The surface this nanobody covers, on a winged helix DNA-binding domain-containing protein from the PVC group, runs from a helix and its adjoining loop across a few strands to a second helix. It mixes small nonpolar side chains with an aspartate and several lysines and arginines.

Target sequence: MQPLDIQQLDTTVHGPVRLGVLAALQVDGPLNFTTLRKRLKVSDGAIGLHLRKLEDTGYIKSSRAFVGRRPQTKYVLTRQGRKAFHAYLDQMQGLLDAVRGRGRQ

Starting nanobody: EVQLVESGGGVVQPGGSLRLSCAASGFSISDSFMYWYRQAAGIERELIASISTDGITNYVDSVKGRFTISRDNSENTMYLQMNSLRAEDTGLYYCAAYEVDPDDDVYEYWGQGTLVTVSS

A model of the two together, with the target as the first chain:
Amino acid sequence: MQPLDIQQLDTTVHGPVRLGVLAALQVDGPLNFTTLRKRLKVSDGAIGLHLRKLEDTGYIKSSRAFVGRRPQTKYVLTRQGRKAFHAYLDQMQGLLDAVRGRGRQ
Amino acid sequence: EVQLVESGGGVVQPGGSLRLSCAASGFSISDSFMYWYRQAAGIERELIASISTDGITNYVDSVKGRFTISRDNSENTMYLQMNSLRAEDTGLYYCAAYEVDPDDDVYEYWGQGTLVTVSS
Repeated sequence: MQPLDIQQLDTTVHGPVRLGVLAALQVDGPLNFTTLRKRLKVSDGAIGLHLRKLEDTGYIKSSRAFVGRRPQTKYVLTRQGRKAFHAYLDQMQGLLDAVRGRGRQ
Repeated sequence: EVQLVESGGGVVQPGGSLRLSCAASGFSISDSFMYWYRQAAGIERELIASISTDGITNYVDSVKGRFTISRDNSENTMYLQMNSLRAEDTGLYYCAAYEVDPDDDVYEYWGQGTLVTVSS
């Protein structure tokens, strides 16, 4: 197999915890730390490192202070993160298509 | 002024159907995650259905297959089609939204609720 398609995989997205964070935010919208930790079944320390990596890359953002309510920190998928996540999903779909062949008989 | 206004609640017999609407004003639902919550008497408000900005839907098990969430961005309105209604579906139904602006800031909005009563 030529490694060309694999070499373009975004390694910030390609990891079970970070991929899970991005998928949860894409589907369910903004989520707080506790909800993400419980959904992904990871320790506080592990999830914190992955969230920091995603924030530092610009793929997620912590958003706070909604007027009229108690402040709550929510993580949101940024426009950059959404673009990167969809590019990753497209690359994975291409790999699946190649492995399974074209068309069905 | 931002508003979410639910409508379509009422009294219906078991097995019946209702369609709830959530009309939004002051913001565009096309950039929003939209949600339906239900609150029965004496119970905490529960999320029952959601629809993402890309149209991905999710449901809790108790309504899956009976309820359908949808949106019409041109009418700036979200819907909940409720079929095969049961007594346990009785409650106050709220719509909610998370609007994500171009700076990736999040704004949370809630409606006032519409009452659904399922009784013979």

The structures here are modeled, and every binding outcome is a prediction drawn from them rather than a measurement. Numbering is sequential along each chain, with no antibody scheme. Mutated residues always belong to the binder, and the partners they touch belong to the target. Each mutant is built from, and compared with, the best sequence so far, the working design.

## CDR2 and CDR3 together

Binder Tyr98 and Val106 rest on target Pro30 and hydrogen-bond to Lys74 and Ser63 respectively, while Asn58 and Glu108 hardly reach the target. Is binding better or worse with N58F, Y98W, V106I and E108Y?

Far worse, by prediction. No reliable complex emerges, so no single mutation can be blamed.

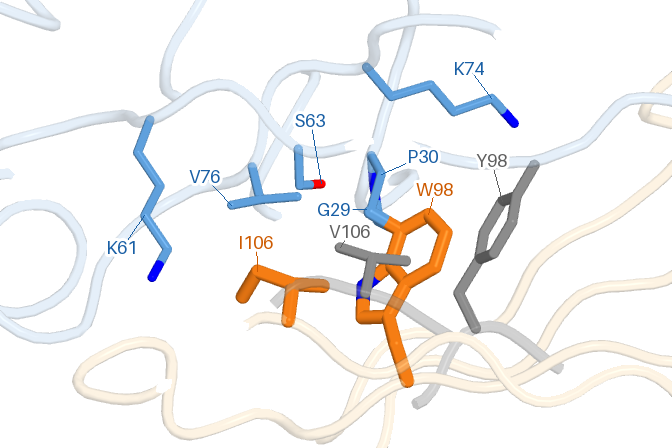
V106I and Y98W near target Pro30, Lys74 and Val76, with old side chains gray, new ones orange and target residues blue. Throughout, dashed lines are the polar contacts of just the one model drawn; the text goes by what most predictions agree on, which may be fewer bonds.

## A longer acid at 104

Asp104 lies against target Thr78 and hydrogen-bonds to the Arg79 backbone. Does D104E weaken or strengthen binding?

It weakens predicted binding and leaves the nanobody's placement uncertain. The charge is unchanged, so the extra length may be what fits poorly.

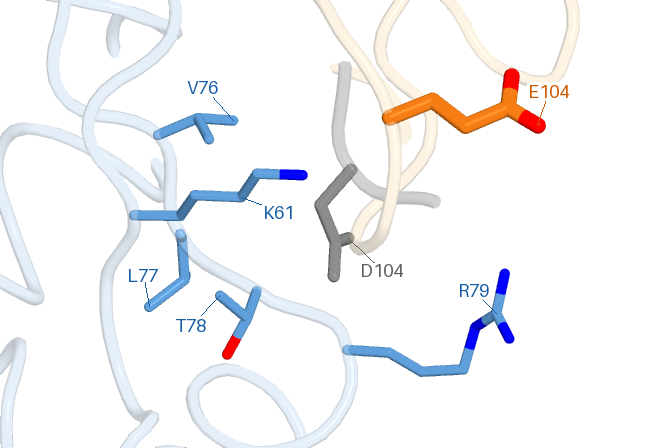
D104E, laid onto the earlier pose, beside target Thr78 and Arg79.

## Lysine at 58

Asn58 only grazes target Val27 and Asp28. True or false: N58K favors binding?

True in the model, and this mutant becomes the working design. Lys58 leans on Val27 and forms a salt bridge with Asp28, which probably outweighs repulsion from nearby target Arg39.

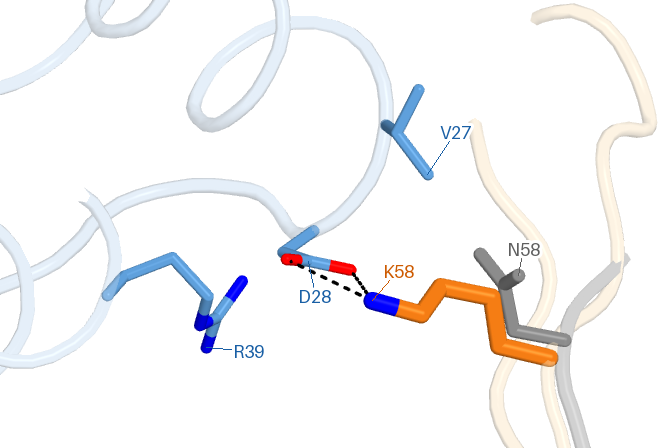
N58K with target Val27, Asp28 and Arg39.

## Isoleucine at 108

Glu108 skims target Ala65 and Val67. Does the E108I mutant bind better or worse?

Worse; predicted binding drops. Ile108 settles against Ala65, but binder Val106 loses its backbone hydrogen bond to target Ser63, perhaps part of the cost.

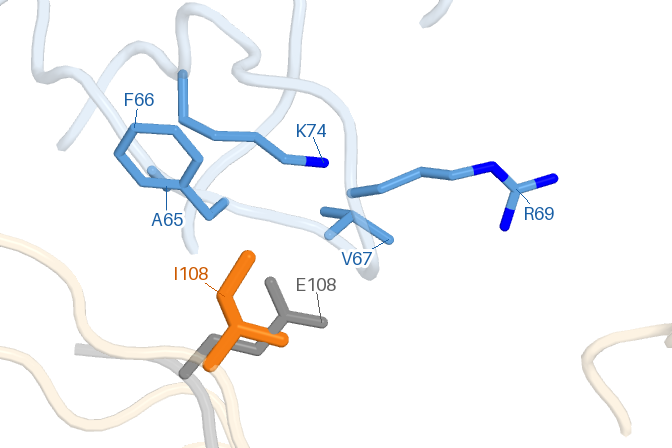
E108I near target Ala65, Phe66 and Val67.

## A hydroxyl at 33

Phe33 covers the target from Gln26 to Pro30. Does F33Y weaken or strengthen binding?

Neither; computed binding is steady, and Phe33 stays. Tyr33 hydrogen-bonds to the target Leu25 backbone, a gain possibly offset by losing both the Gln26 contact and binder Val106's bond to Ser63.

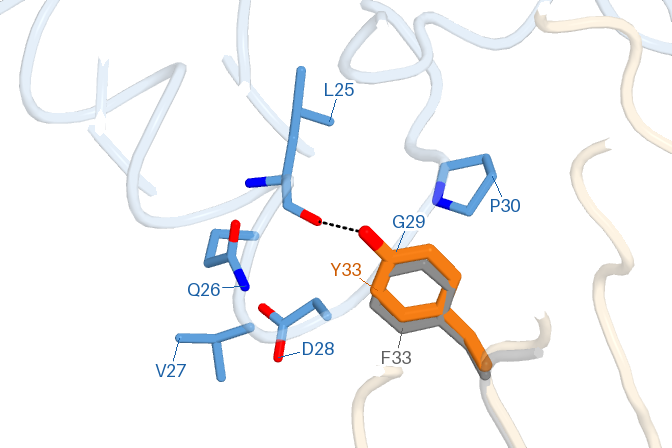
F33Y beside target Leu25 through Pro30.

## Valine at 58

Lys58 touches target Val27 and pairs with Asp28. Is it true that K58V favors binding?

No, it is predicted to disfavor it. Short, uncharged valine scarcely reaches either partner, and binder Phe33 loses contact with Gln26. The missing salt bridge is the likely cause.

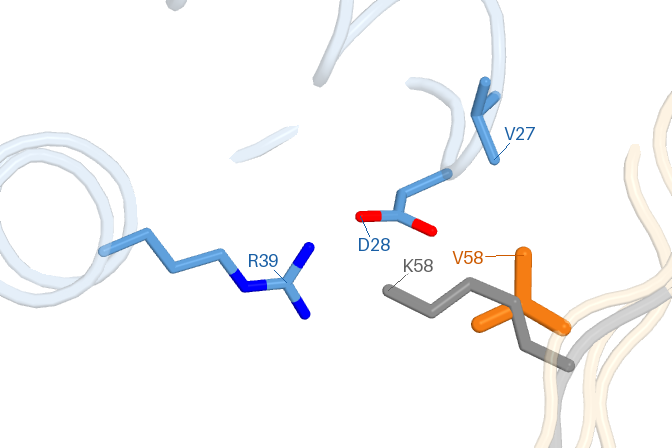
K58V with target Val27, Asp28 and Arg39.

## Rings and amides

Phe33 covers target Gln26 through Pro30, Ser52 touches Val27, Tyr98 meets Pro30 and Lys74, and Asp105 pairs with Lys61. Is binding better or worse with F33Y, S52N, Y98W and D105N?

Worse, the model says. Tyr33 and Asn52 hydrogen-bond to the target backbone and Trp98 reaches Ala65, but the Lys74 contacts go and the Lys61 salt bridge becomes a hydrogen bond. Binder Ile56, Val100 and Asp103 also lose contacts, so the losses plausibly outweigh the gains.

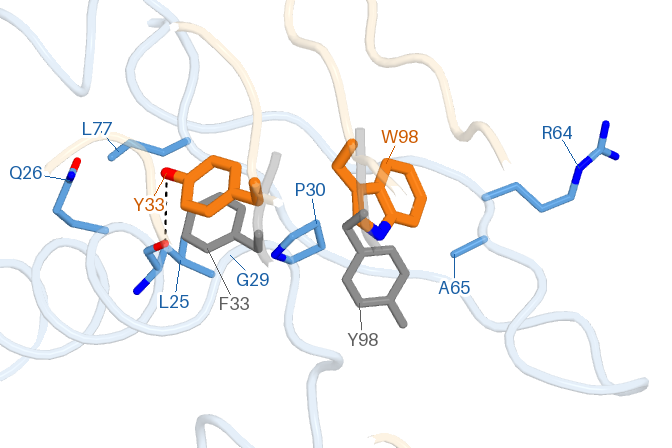
F33Y and Y98W near target Leu25, Pro30 and Ala65.

## Across all three loops

Tyr35, Asp54 and Asp103 hydrogen-bond to target Asp28, Gln26 and Lys61 respectively, and Val106 sits among Pro30, Ser63 and Val76. Do Y35F, D54N, D103G and V106A weaken or strengthen binding?

They greatly weaken it in the prediction, which yields no trustworthy arrangement. Removing Tyr35's hydroxyl and Val106's bulk could both contribute.

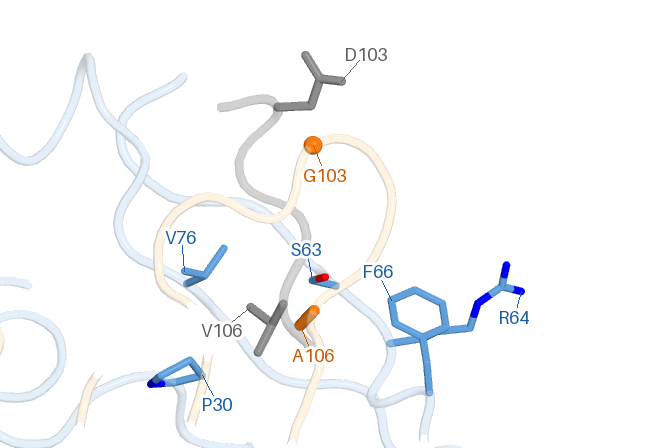
V106A and D103G, laid onto the earlier pose, with target Pro30, Ser63 and Val76.

## Glutamine at 33

The Phe33 ring lies over target Gln26, Asp28, Gly29 and Pro30. True or false: F33Q favors binding?

False; expected binding falls sharply, and the model cannot place the nanobody with confidence. Since tyrosine is tolerated, this stretch seems to prefer a flat ring to a flexible polar chain.

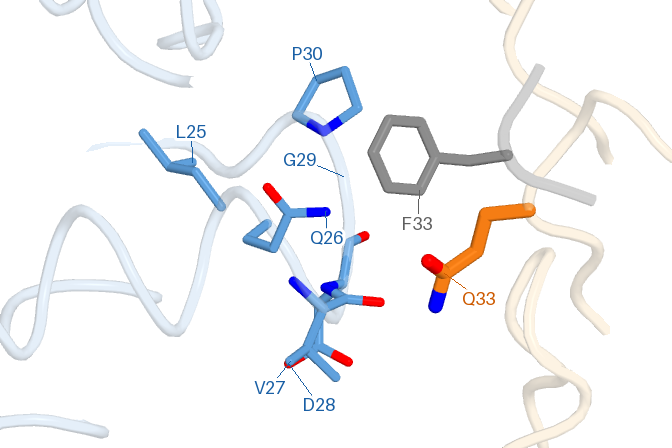
F33Q beside target Gln26, Gly29 and Pro30.

## Mostly CDR2

Ser52 touches target Val27, Asp54 hydrogen-bonds to Gln26, Lys58 pairs with Asp28, and Tyr107 has no consistent partner. Is binding better or worse with S52T, D54G, K58N and Y107H?

Far worse, as computed, with no dependable structure to inspect. Undoing the helpful lysine probably contributes, though the other mutations may too.

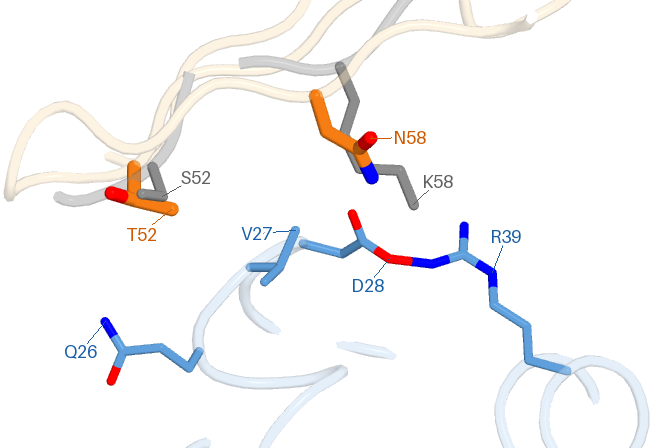
K58N and S52T near target Gln26, Val27 and Asp28.

## Redistributing bulk

Tyr35 bonds to the target Asp28 backbone, Ile56 touches Val27, Pro102 brushes Arg79, and Val106 meets Pro30, Ser63 and Val76. Do Y35L, I56Y, P102Q and V106W weaken or strengthen binding?

They weaken modeled binding. Tyr56 keeps Val27, Gln102's backbone bonds to Arg79, and Trp106 spreads onto Ala65 and Lys74. Leu35, however, has no lasting contact, and its missing hydrogen bond may matter.

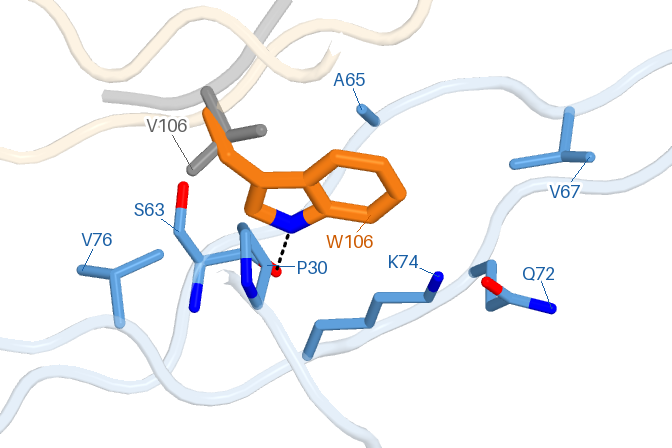
V106W among target Pro30, Ala65, Lys74 and Val76.

## Leucine at 58

Lys58 offers target Val27 a carbon chain and Asp28 a positive charge. Is it true that K58L favors binding?

No; predicted binding is far worse. Leucine keeps the Val27 contact, suggesting that charge is what counts. The contacts don't explain why it fares worse than valine.

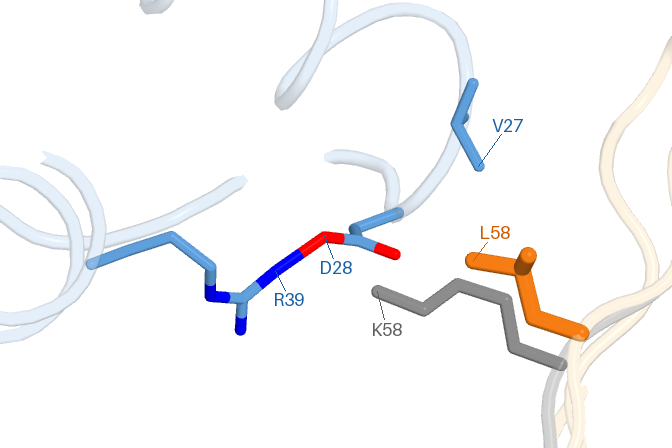
K58L with target Val27, Asp28 and Arg39.

## Isoleucine at 53

Thr53 has no regular partner on the target. Does the T53I mutant bind better or worse?

Better, by prediction, so Ile53 joins Lys58 in the working design. It only brushes target Arg82, too little contact to explain the gain.

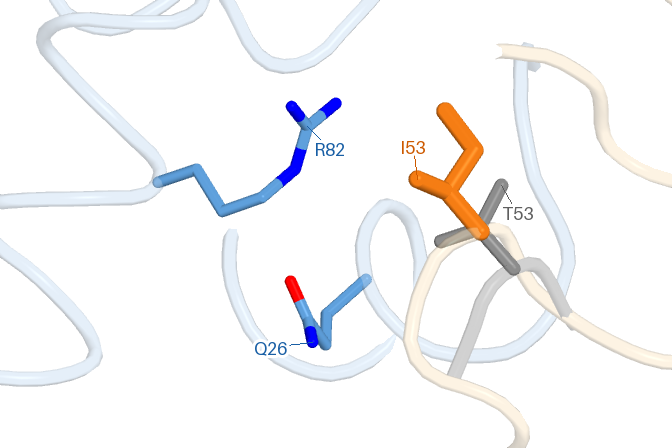
T53I near target Gln26 and Arg82.

## Aspartate at 102

Pro102 sits just within reach of target Arg79. Does P102D weaken or strengthen binding?

Neither; modeled binding holds level, and proline stays. Asp102 hydrogen-bonds to Arg79 through its backbone but forms no salt bridge, which may be why the added charge earns nothing.

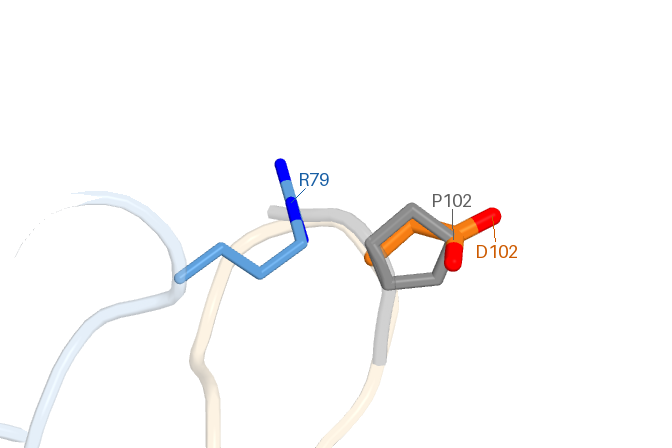
P102D beside target Arg79.

## Asparagine at 53

Ile53 makes glancing contact with target Arg82. True or false: I53N favors binding?

False; it is expected to disfavor it. Asn53 grazes Gln26 instead. With threonine and asparagine both behind isoleucine, the position may prefer a nonpolar side chain.

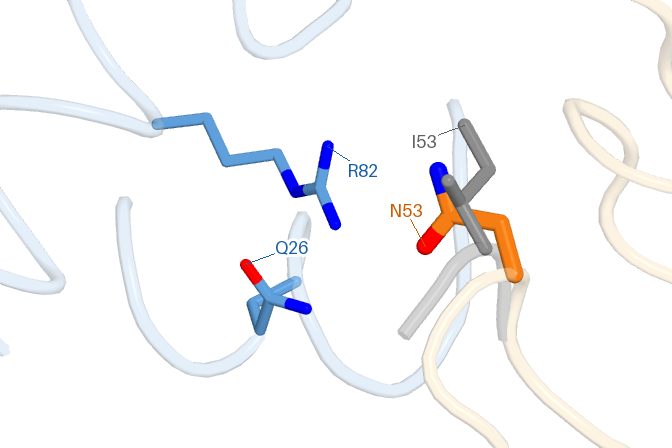
I53N near target Gln26 and Arg82.

## A larger ring at 98

Tyr98 presses on target Pro30 and Lys74, hydrogen-bonding to the latter. Is binding better or worse with Y98W alone?

Worse; computed binding drops. Trp98 adds Ala65, and binder Asp105 gains a bond to Ser63, but these apparently fail to repay the lost Lys74 hydrogen bond in this setting.

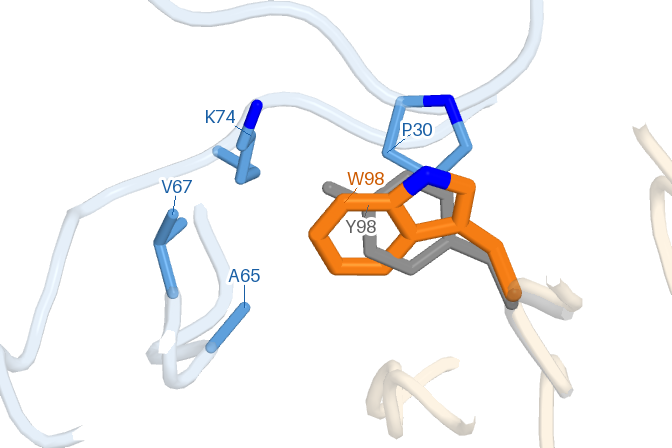
Y98W among target Pro30, Ala65, Val67 and Lys74.

## Three rings and an acid

Phe33 covers target Asp28 through Pro30, Asp54 bonds to Gln26 and His86, Tyr98 holds Pro30 and Lys74, and Glu108 skims Val67. Do F33Y, D54E, Y98W and E108H weaken or strengthen binding?

They strengthen predicted binding, and all four enter the working design. Tyr33 bonds to the target Leu25 backbone, Glu54 pairs with Arg82 and touches His86, and binder Ile53 now rests on Arg82. Trp98 extends to Ala65 and Val67, where His108 also lands.

Alone, F33Y is neutral and Y98W unfavorable, so the gain may come from the other two mutations or from the combination.

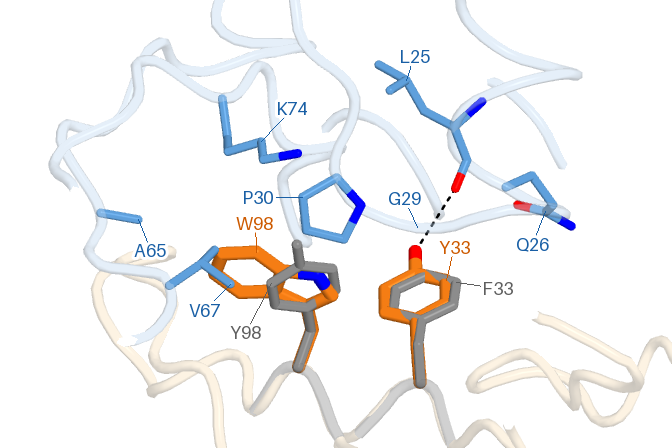
F33Y and Y98W with target Leu25, Pro30, Val67 and Lys74.

## Along CDR3

Asp104 meets target Thr78 and Arg79, Asp105 pairs with Lys61, Val106 touches Pro30 and Val76, and His108 touches Val67. Is it true that D104Y, D105E, V106L and H108Y favor binding?

No, modeled binding falls steeply. Tyr104 and Leu106 touch more of the target and Tyr108 keeps Val67, but Glu105 loses the salt bridge. Binder Val100 and Asp101 also lose their backbone bonds to Arg79, hinting that the added bulk shifts the loop.

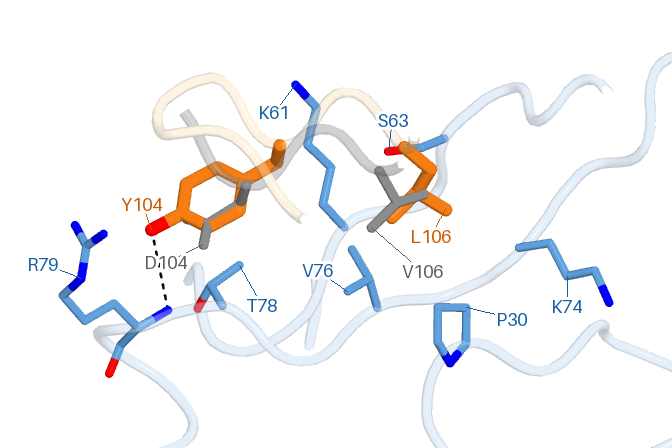
V106L and D104Y near target Pro30, Lys61, Thr78 and Arg79.

## Aspartates and aromatics

Asp31 pairs with target Arg79, which also bonds to the backbone of binder Asp101. Tyr33 bonds to Leu25, and Glu54 pairs with Arg82. Is binding better or worse with D31Y, Y33F, E54D and D101F?

Far worse, by prediction. Phe33 and Asp54 remain well engaged, but Tyr31 has no stable partner and Phe101 merely grazes Lys61. Binder Val100 and Asp104 also let go of Arg79, making the loss of that network the likeliest explanation.

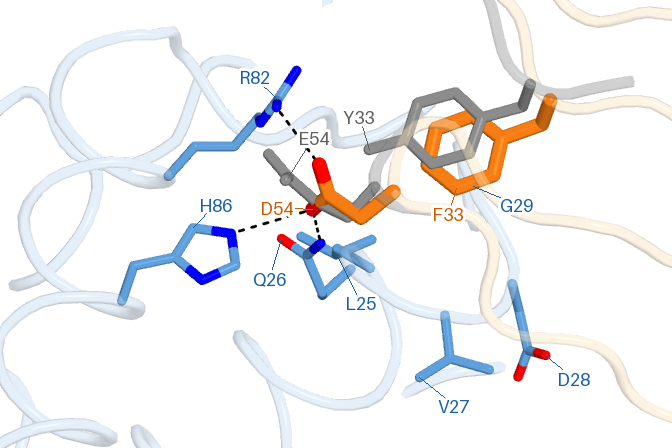
Y33F and E54D near target Leu25, Gln26, Arg82 and His86.

## What the target wants

The best design carries F33Y, T53I, D54E, N58K, Y98W and E108H. It is predicted to bind far better than the start, with a confidently modeled interface.

Final sequence: EVQLVESGGGVVQPGGSLRLSCAASGFSISDSYMYWYRQAAGIERELIASISIEGITKYVDSVKGRFTISRDNSENTMYLQMNSLRAEDTGLYYCAAWEVDPDDDVYHYWGQGTLVTVSS

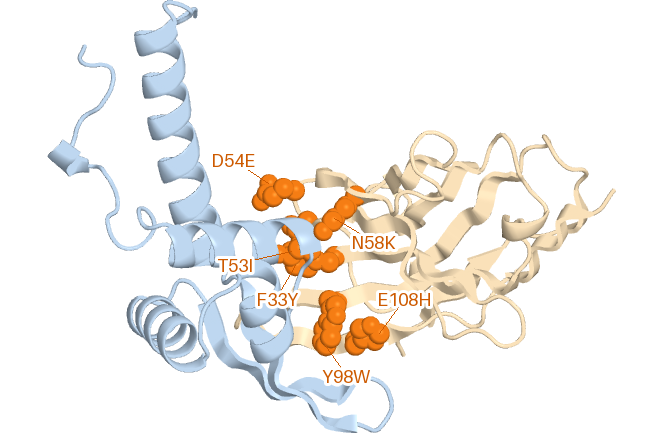
The final complex, with the target pale blue, the binder pale orange and side chains that differ from the start as orange spheres.

The predictions favor an aromatic ring at binder position 33 over target Gly29 and Pro30, a lysine at 58 facing Asp28, a nonpolar isoleucine at 53, and a short aspartate at 104 beside Thr78. Single mutations support each of these.

Evidence from combinations is less direct. It favors acids at binder positions 31, 54 and 105 opposite target Arg79, Arg82 and Lys61, a tyrosine at 35 bonding to the Asp28 backbone, and a compact valine at 106. Binder Trp98 and His108 appear in an improvement only as part of a group.

The changes to avoid are nonpolar replacements at 58, loss of the ring at 33, and added CDR3 bulk that comes at the expense of polar links to target Lys61 and Arg79. In these models, touching more of the target often fails to make up for a lost salt bridge or hydrogen bond.